The target, a MarR-family DNA-binding transcriptional regulator from Verrucomicrobiota: MRRTSLDNVNRKPLSEAEQVFESIHYLMHLFRSGMYRVLRDGPYKLTHLEGKLLGYFSRHPGSTLGDLAEETGKDKGQLARLIRSLKEQGLLASVEDDTDRRKVKLALTPQGEKIHQMLRKEVSRLSEIAIQGLDAGQRQYLLARLNRIQSNLEESFRGDS

The starting design, a 91-residue minibinder: QLYNIEVFLFRINGSLIIHIQLRPVGSDPDSEYDYEVVTVEIPLKDLGRNEITKELEDGRKLRVLVKKEGKRVRVRVDLPGHKPVVAEKKL

Structure prediction before any mutation:
Amino acid sequence: MRRTSLDNVNRKPLSEAEQVFESIHYLMHLFRSGMYRVLRDGPYKLTHLEGKLLGYFSRHPGSTLGDLAEETGKDKGQLARLIRSLKEQGLLASVEDDTDRRKVKLALTPQGEKIHQMLRKEVSRLSEIAIQGLDAGQRQYLLARLNRIQSNLEESFRGDS
Amino acid sequence: QLYNIEVFLFRINGSLIIHIQLRPVGSDPDSEYDYEVVTVEIPLKDLGRNEITKELEDGRKLRVLVKKEGKRVRVRVDLPGHKPVVAEKKL
């Protein structure tokens, strides 16, 4: 219903499984776009990936570019540019510990942690809005179904080993 | 609520940053949401015997005790019902 009729005329009908995936994808899009709106009137302009890096360093202070690349599987060049952007904005800093200058350790500045907390609070607020109209039983049922979907995928990815 | 408490000490921009991470016992250690961070910043020139109290989201008081001994700093973090957590750093 949200797509134009022209978009739908040229596509196969989605299976129920595909409809579930498309719904989850669209919900994540709504959460992502909604959460960064709290920053639009301030001095910080963060991409989604930059916001994810704030969360990473909040959870893993003192990590290096190498640690981040290993954890995410992302290109080091891309990550280096994101790190540089966060440092230029004063949200991330190199640790002034000189024990190993070739392994530059990174941590959020106090302002970087503040911005991360603002984003986390907005996700929490949006989450409460999103479940309005669902009673406790409906919320529990939804969680159980989502957990089952997650388990099915995780089991499939475990492979032979 | 009991927590797993970790304390990280960093020198950043002429200050000691004390990063205290609190994770509920039994929570997913990789969760993006199931943790709390308390940050304390003390300029290096102000290090000595410092006592700082921070309030957690649930209202409990987290005590941070700092003692500089020469070129080393020792930080002790106390929360009621928990064993103290100690971290040290050579400045």
């Amino acid at each position: 219903m949200r797509r134009t009729s022209l978009d739908n005329v040229n596509r196969k009908p989605l299976s129920e499984a595909e409809q579930v995936f498309e719904s989850i994808h669209y919900l994540m899009h709504l959460f992502r776009s909604g959460m960064y709106r709290v920053l639009r009137d301030g001095p910080y302009k963060l991409t989604h990936l930059e916001g994810k890096l704030l969360g990473y360093f909040s959870r893993h202070p003192g990590s290096t570019l190498g640690d981040l690349a290993e954890e995410t599987g992302k290109d080091k060049g891309q990550l280096a540019r994101l790190i540089r952007s966060l440092k230029e904005q004063g949200l991330l800093a190199s640790v002034e510990d000189d024990t190993d200058r070739r392994k530059v350790k990174l941590a959020l500045t106090p302002q970087g942690e503040k911005i991360h907390q603002m984003l986390r609070k907005e996700v929490s607020r949006l989450s409460e809005i999103a479940i309005q109209g669902l009673d406790a039983g409906q919320r529990q049922y939804l969680l159980a179904r989502l957990n089952r979907i997650q388990s099915n995928l995780e089991e499939s990815f475990r492979g032979d080993s | 609520q009991l927590y797993n408490i970790e304390v990280f000490l960093f020198r950043i921009n002429g200050s000691l940053i004390i990063h205290i991470q609190l994770r509920p016992v039994g929570s997913d250690p990789d969760s993006e949401y199931d943790y709390e961070v308390v940050t304390v910043e003390i300029p290096l020139k102000d290090l000595g015997r410092n006592e700082i109290t921070k309030e957690l989201e649930d209202g409990r008081k987290l005590r941070v005790l700092v003692k500089k001994e020469g070129k080393r700093v020792r930080v002790r973090v106390d929360l009621p019902g928990h064993k103290p957590v100690v971290a040290e750093k050579k400045l």

The site spans the target's helical Ser58 and Arg59, the loop at Pro61, a strand-and-loop stretch from Ala93 to Thr109, and the helix carrying Pro110, Glu113 and Arg120. All structures and binding outcomes here come from computation, not measurement. Each round changes residues on the incumbent, the best binder so far.

Round 1 changes Asp34 to Asn, at a loop position with no steady target contact. True or false: the binder is now predicted to bind less well than the incumbent.

Result: False; it is predicted to bind better, and Asn34 is kept. Asn34 makes no steady contact either, though binder Thr39 now meets target Pro110. Removing a negative charge may help, but the contacts do not show how.

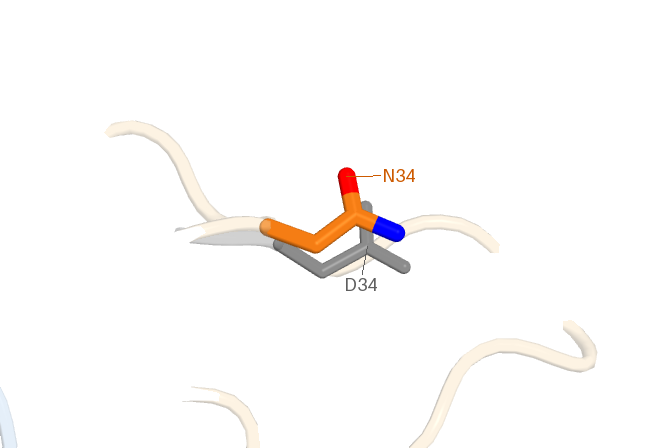
Asp34 to Asn, with the old side chain gray and the new one orange; target residues, blue in close-ups, are too distant to appear here. Here and below, any dashes link polar atoms that lie close in one sampled model; a bond that most other predictions lack is treated as absent in the text.

Round 2 changes Arg11 to Lys and Thr39 to Val, both on strands. Arg11 forms a backbone hydrogen bond and a salt bridge with target Glu96, while Thr39 touches target Pro110. Where does the variant land relative to the incumbent?

Result: Far above it in the prediction, and both changes carry forward. Lys11 keeps the backbone bond without that salt bridge, and Val39 reaches target Glu113 as well as Pro110. Replacing a hydroxyl with a methyl plausibly suits the nonpolar proline ring, though neither change is tested alone.

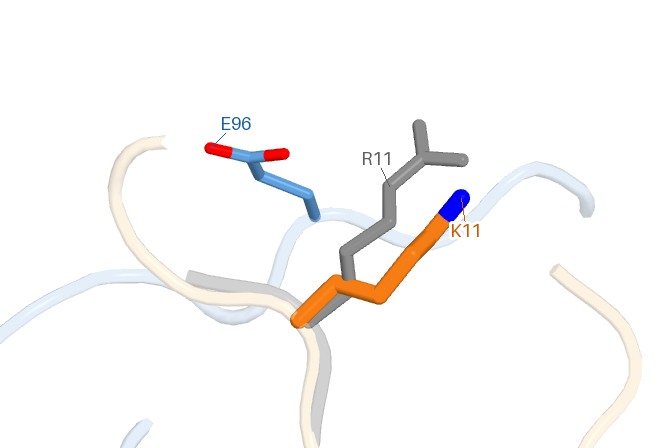
Arg11 to Lys beside target Glu96.

Round 3 changes Ile17 to Phe, Glu41 to Lys and Glu57 to Ser. The first two rest against target Pro110 from neighboring strands; loop residue Glu57 has no steady partner. Which binds more strongly, variant or incumbent?

Result: The incumbent, by a wide predicted margin. Phe17 adds contact with target Thr109, while binder His19 and Gln21 lose their hydrogen bonds to the backbone of target Ser58. The bulkier ring may displace the sheet, or the charge reversal at 41 may be costly.

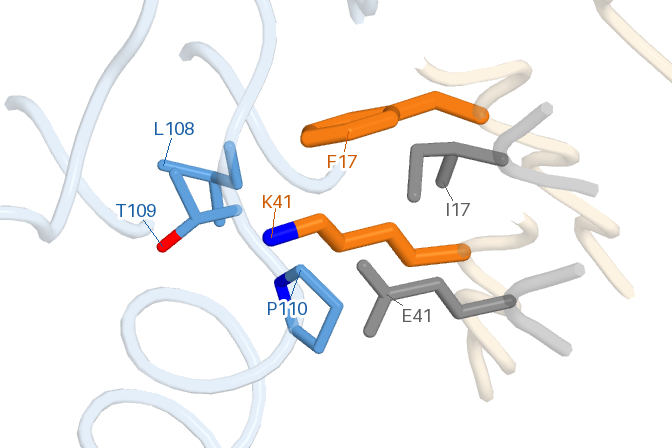
Ile17 to Phe and Glu41 to Lys near target Leu108, Thr109 and Pro110.

Round 4 changes Phe10 to Trp, Tyr33 to Leu and Tyr35 to Trp. Phe10, on the first strand, covers target Pro61, Gly62, Val95 and Ala107. Both loop tyrosines bond through their backbones to target Arg120; Tyr33 also touches target Val123, and Tyr35 meets target Arg59 and hydrogen-bonds to Ser58 and His116. Is this a better or a worse binder?

Result: A far worse one, as modelled. Trp35 lacks tyrosine's hydroxyl and loses its hydrogen bonds, Leu33 leaves Val123, and binder Lys11 parts from target Glu96. Trp10 covers the same patch as before. The lost bonds probably contribute.

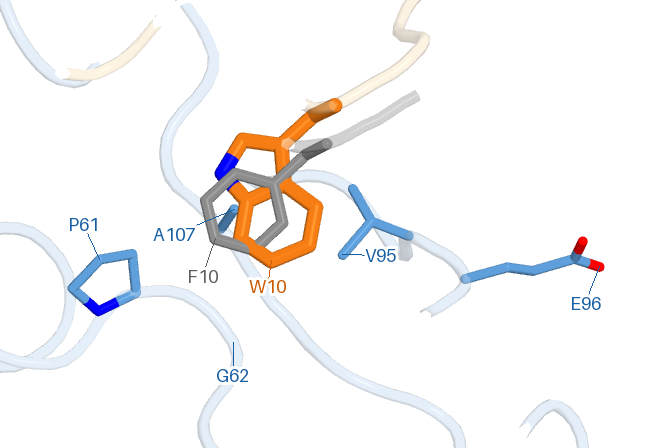
Phe10 to Trp among target Pro61, Gly62, Val95 and Ala107.

Round 5 changes Phe10 to Leu, Tyr33 to Arg and Val37 to Glu. Phe10 covers the target's Val95 patch, Tyr33 meets target Arg120 and Val123, and strand residue Val37 leans on target Glu113. Does affinity stay intact?

Result: No, predicted affinity drops sharply. The variant finds no reliable binding position, so its contacts cannot be read. Repulsion between Glu37 and target Glu113 is one plausible cause.

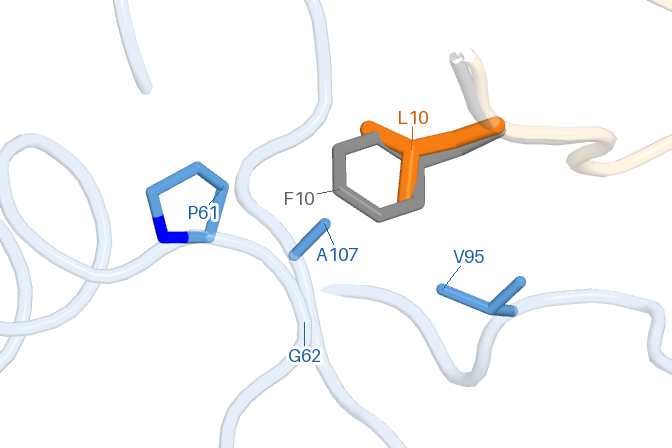
Phe10 to Leu, overlaid on the earlier design's pose, with target Pro61, Gly62, Val95 and Ala107.

Round 6 changes Lys11 to Arg, Ile12 to Leu and Asn50 to Glu. Lys11 pairs backbones with target Glu96, Ile12 grazes the target strands around Ala93 and Ala107, and Asn50 has no steady contact. What happens to the strength of the complex?

Result: Nothing notable is predicted, so the incumbent stays. Arg11 trades the backbone bond for a salt bridge, Leu12 settles against target Ala93 and Thr109, and binder Phe10 leaves target Pro61 and Gly62. Gains and losses may cancel.

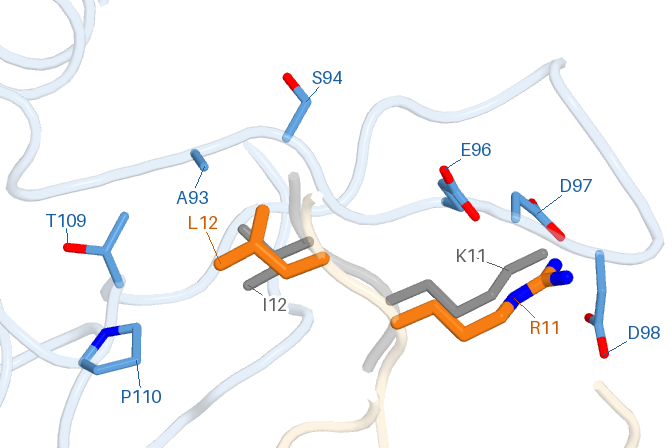
Lys11 to Arg and Ile12 to Leu near target Ala93, Glu96 and Thr109.

Round 7 changes Phe10 to Tyr, His19 to Lys and Glu57 to Asp. Phe10 and strand residue His19 both touch target Pro61, His19 also bonds to the backbone of target Ser58, and Glu57 lacks a steady partner. True or false: the variant no longer binds as well as the incumbent.

Result: False; it is expected to bind about as well, and is not adopted. Tyr10 bonds to the backbone of target Leu108. Lys19 keeps the Ser58 bond and forms a salt bridge with target Glu113, as Asp57 does with target Arg120 and Lys121. Hydrogen bonds lost by binder Gln21 and Tyr33 may offset these additions.

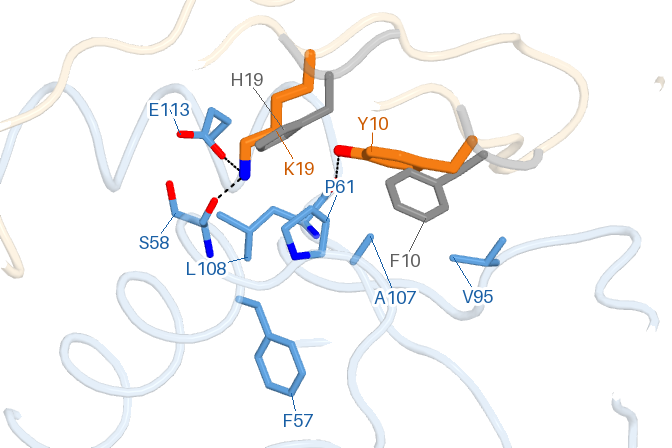
Phe10 to Tyr and His19 to Lys with target Ser58, Pro61, Leu108 and Glu113.

Round 8 changes Phe10 to Tyr and Ile12 to Asp. Phe10 lies over target Val95 and Ala107, while Ile12 only skims the target strands. Where does this pair land relative to the incumbent?

Result: Far below it in the prediction, with no dependable pose. Since Tyr10 is tolerated in round 7, suspicion falls on Asp12, which would put a negative charge near target Glu96 and a partly nonpolar surface.

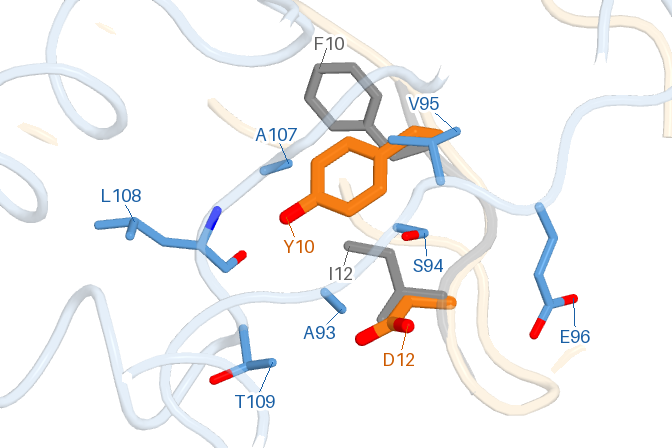
Phe10 to Tyr and Ile12 to Asp, overlaid on the earlier design's pose, near target Ala93, Val95, Glu96 and Ala107.

Round 9 changes Phe8 to Lys, Phe10 to Leu and Asp58 to Glu. Both rings contact target Pro61 from the first strand, while the binder's loop residue Asp58 has no steady partner. Which ranks as the stronger binder?

Result: The variant is predicted to be stronger and becomes the incumbent. Lys8 hydrogen-bonds to the Pro61 backbone, Leu10 touches only target Val95, and Glu58 remains unengaged. Binder Glu57 now meets target Lys121. A polar bond beside a smaller hydrophobic group may fit better than two rings, though the credit cannot be divided.

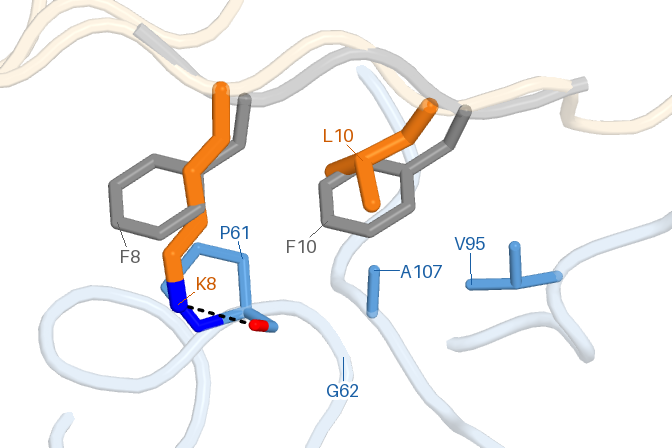
Phe8 to Lys and Phe10 to Leu with target Pro61, Gly62, Val95 and Ala107.

Round 10 changes Leu10 to Phe and Glu36 to Asp. Leu10 sits against target Val95, and strand residue Glu36 just brushes target Arg120. Would you judge this a better or a worse binder?

Result: A worse one, by prediction. Phe10 regains target Pro61 and Gly62, but binder Glu57 loses a salt bridge to target Arg120 and binder Tyr33 leaves target Val123. More contact at position 10 may come at the expense of the loops.

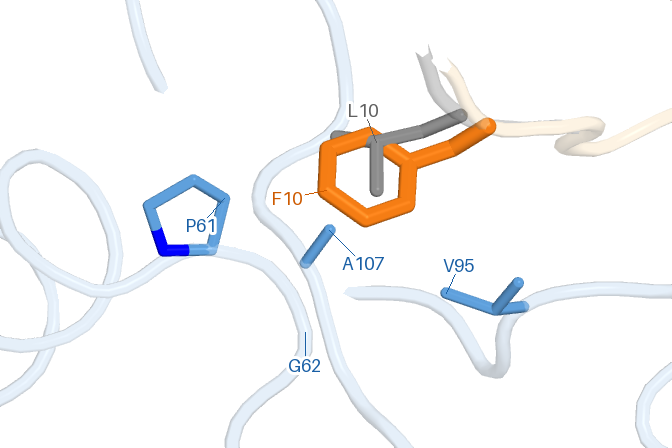
Leu10 to Phe among target Pro61, Gly62, Val95 and Ala107.

Round 11 changes Lys11 to Arg and Gln21 to Ile. In this incumbent, Lys11 pairs backbones with target Glu96 and forms a salt bridge with target Asp97. Gln21, on the second strand, bonds to the backbone of target Arg59. Is affinity preserved?

Result: Yes, computed affinity is about the same, and the incumbent remains. Arg11 keeps the backbone pairing and moves its salt bridge to Glu96. Ile21 cannot make glutamine's side-chain hydrogen bond, which therefore seems dispensable here.

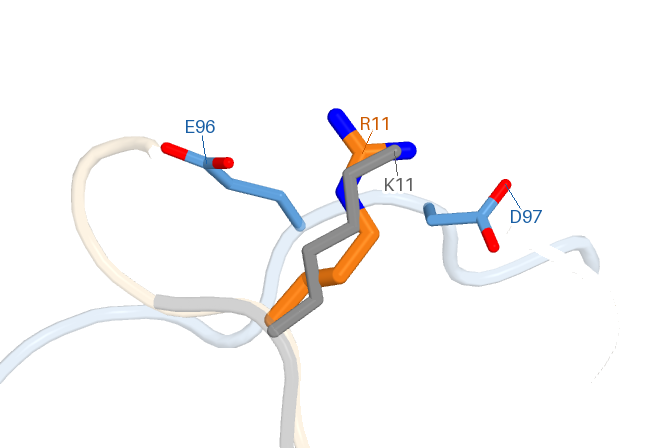
Lys11 to Arg beside target Glu96 and Asp97.

Round 12 changes His19 to Ile, Val37 to Lys and Glu57 to Gln. His19 bonds to target Ser58, Val37 touches target Glu113, and Glu57 pairs with target Arg120. What does this do to the complex?

Result: It weakens the modelled complex. Lys37 takes over bonding to Ser58 and forms a salt bridge with Glu113, but Ile19 retains only target Pro61, Gln57 disengages, and binder Leu10 leaves target Val95. The new polar contacts apparently do not repay the losses.

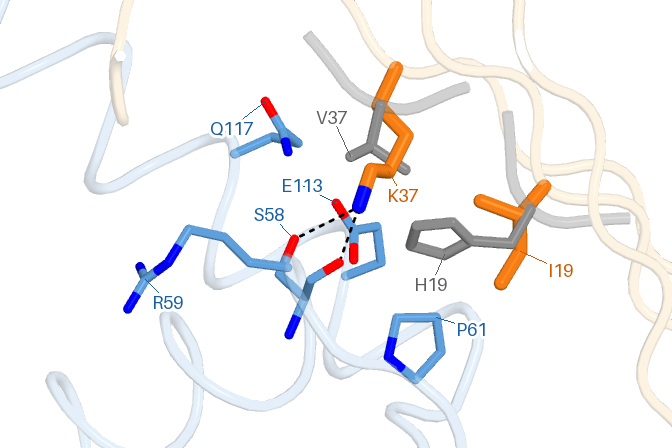
Val37 to Lys and His19 to Ile near target Ser58, Pro61 and Glu113.

Round 13 changes Ser31 to Ala, at a loop position in slight contact with target Arg59. True or false: the binder now falls short of the incumbent.

Result: False; predicted binding is comparable, and the change is not kept. Ala31 is just as peripheral, suggesting that the hydroxyl contributes little. Binder Tyr33 picks up target Met35 without evident benefit.

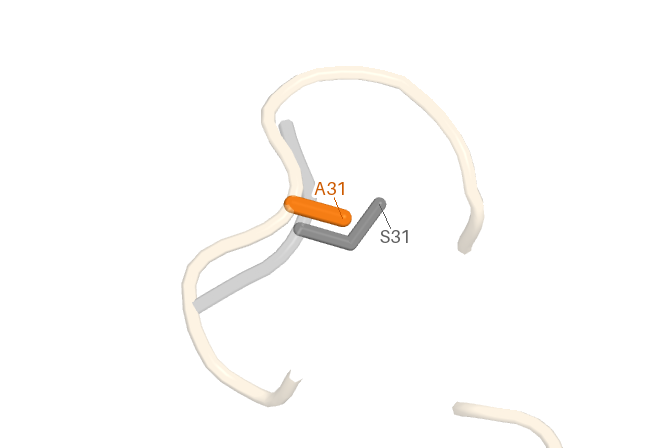
Ser31 to Ala, with no target residue near enough to draw.

Round 14 changes Lys11 to Arg, Gln21 to Lys and Glu58 to Asp. Lys11 engages target Glu96 and Asp97, Gln21 bonds to target Arg59, and Glu58 has no steady partner. Where does this variant fall against the incumbent?

Result: On par in the prediction, so nothing carries forward. Arg11 leaves Asp97 but preserves the Glu96 backbone pairing, and Lys21 still bonds to the Arg59 backbone. Each replacement seems able to do the main job of the original.

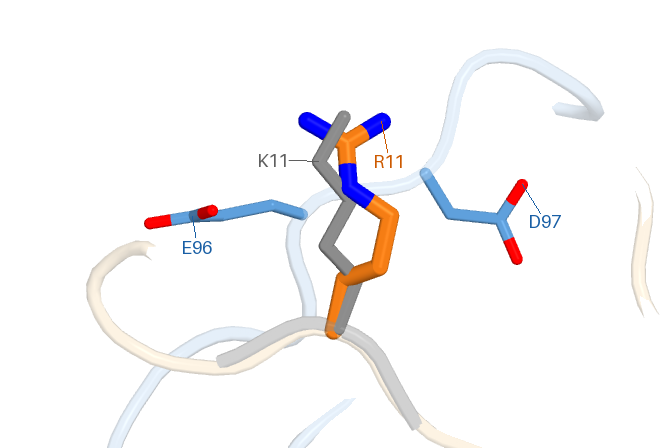
Lys11 to Arg with target Glu96 and Asp97.

Round 15 changes Lys11 to Ala and Ile17 to Lys. Lys11 holds target Glu96 and Asp97, and Ile17 lies against target Pro110. Does affinity survive intact?

Result: No, predicted affinity falls steeply, and the binder sits differently. The Ala11 backbone now bonds to target Gln19, while Lys17 has no steady contact. Removing a positive charge from an acidic loop's vicinity and placing one beside a proline ring could each undermine the original fit.

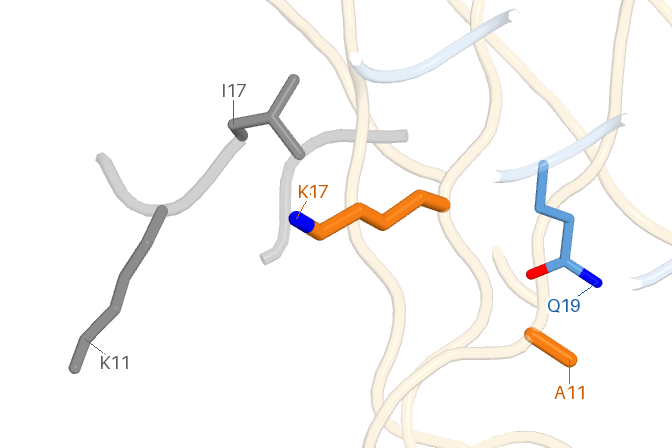
Lys11 to Ala and Ile17 to Lys, with the old binder overlaid on the new pose, near target Gln19.

Round 16 changes Tyr33 to Phe and Val37 to Ser, whose old side chains touch target Val123 and Glu113, respectively. How does the strength of the complex respond?

Result: It is predicted to weaken. Phe33 keeps the Val123 contact, and Ser37 adds hydrogen bonds to target Ser58 and Glu113, so the contacts do not explain the decline. One possibility is that serine supports a strand less well than valine.

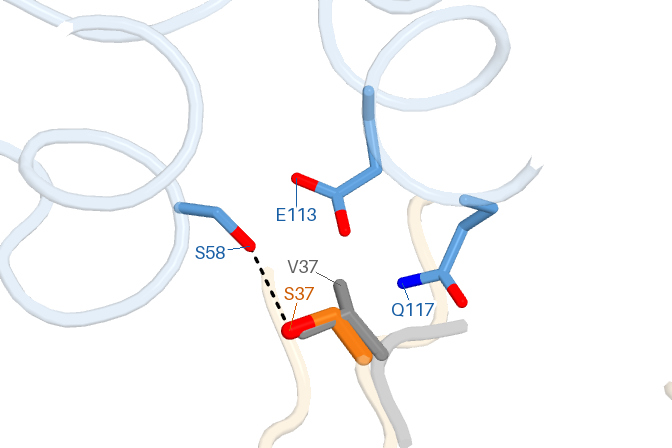
Val37 to Ser near target Ser58, Glu113 and Gln117.

Round 17 changes Asn13 to Lys, Arg23 to Met and Val37 to Pro. Loop residue Asn13 bonds through its backbone to target Glu96, Arg23 sits near the like-charged target Arg59, and Val37 meets target Glu113. Does variant or incumbent bind more strongly?

Result: The incumbent is computed to be far stronger. Lys13 keeps its bond and Met23 removes the charge conflict, but Pro37 exchanges Glu113 for a backbone bond to target Gln117, and binder Tyr35 loses target Ser58. Proline lacks a backbone NH and may distort the strand.

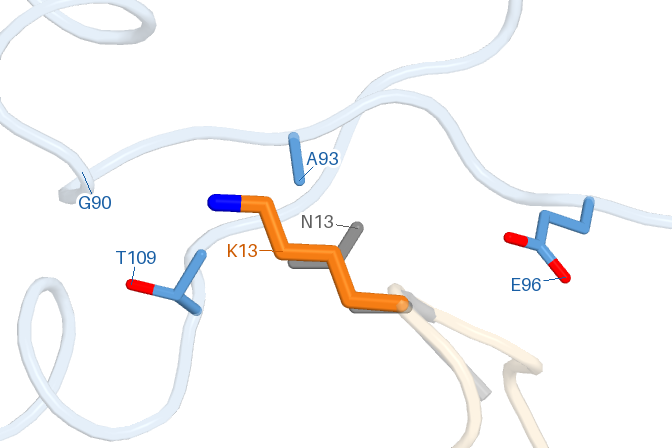
Asn13 to Lys near target Gly90, Ala93, Glu96 and Thr109.

Round 18 changes Leu10 to Gln, Glu32 to Arg and Glu41 to Arg. The old residues touch target Val95, Arg59 and Pro110, respectively. Is the outcome a better or a worse binder?

Result: A much worse binder is predicted. Those contacts persist and Gln10 adds target Pro61, though binder Gln21 loses its Arg59 bond. Chemistry may matter more than contact here: Gln10 brings an amide to a nonpolar patch, and Arg32 faces another arginine.

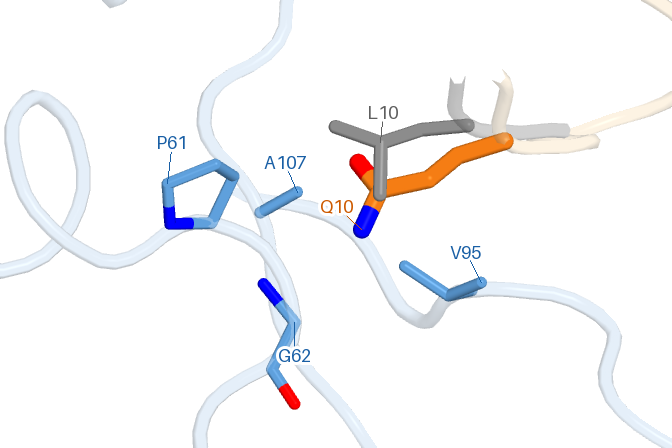
Leu10 to Gln among target Pro61, Gly62, Val95 and Ala107.

The best design overall comes from round 9. It carries Phe8 to Lys, Phe10 to Leu, Arg11 to Lys, Asp34 to Asn, Thr39 to Val and Asp58 to Glu, and is predicted to bind far better than the start, with a confidently modelled interface.

Its sequence: QLYNIEVKLLKINGSLIIHIQLRPVGSDPDSEYNYEVVVVEIPLKDLGRNEITKELEEGRKLRVLVKKEGKRVRVRVDLPGHKPVVAEKKL

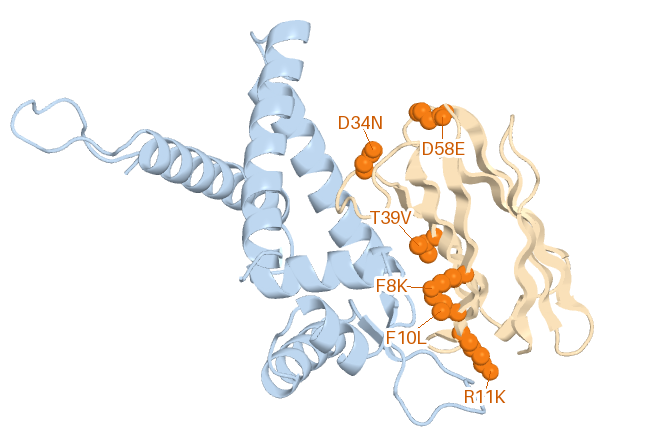
The whole final complex, with the target pale blue, the binder pale orange and side chains that differ from the start as orange spheres.

Against this target, the predictions favor modest hydrophobic side chains across the binder's sheet: Leu10 on target Val95, Ile17 and Val39 on target Pro110, and Val37 against target Glu113. Around them, they favor hydrogen-bond donors, with Lys8 reaching the backbone of target Pro61, His19 that of target Ser58, and Tyr35 bridging target Ser58 and His116. Lys or Arg suits position 11, where the backbone pairs with target Glu96. An acid at 57 complements target Arg120, and neutral Asn is preferred to Asp at 34. Positions 21 and 31 appear tolerant.

The warnings are less certain because they come from combined changes. The predictions disfavor designs with a charged, polar or proline residue at 37, Phe or Lys at 17, Asp at 12, Ala at 11, Trp or Gln at 10, positive charges at 32 or 41, or replacements for Tyr33 and Tyr35. They favor preserving the compact hydrophobic contacts and backbone bonds over simply adding salt bridges.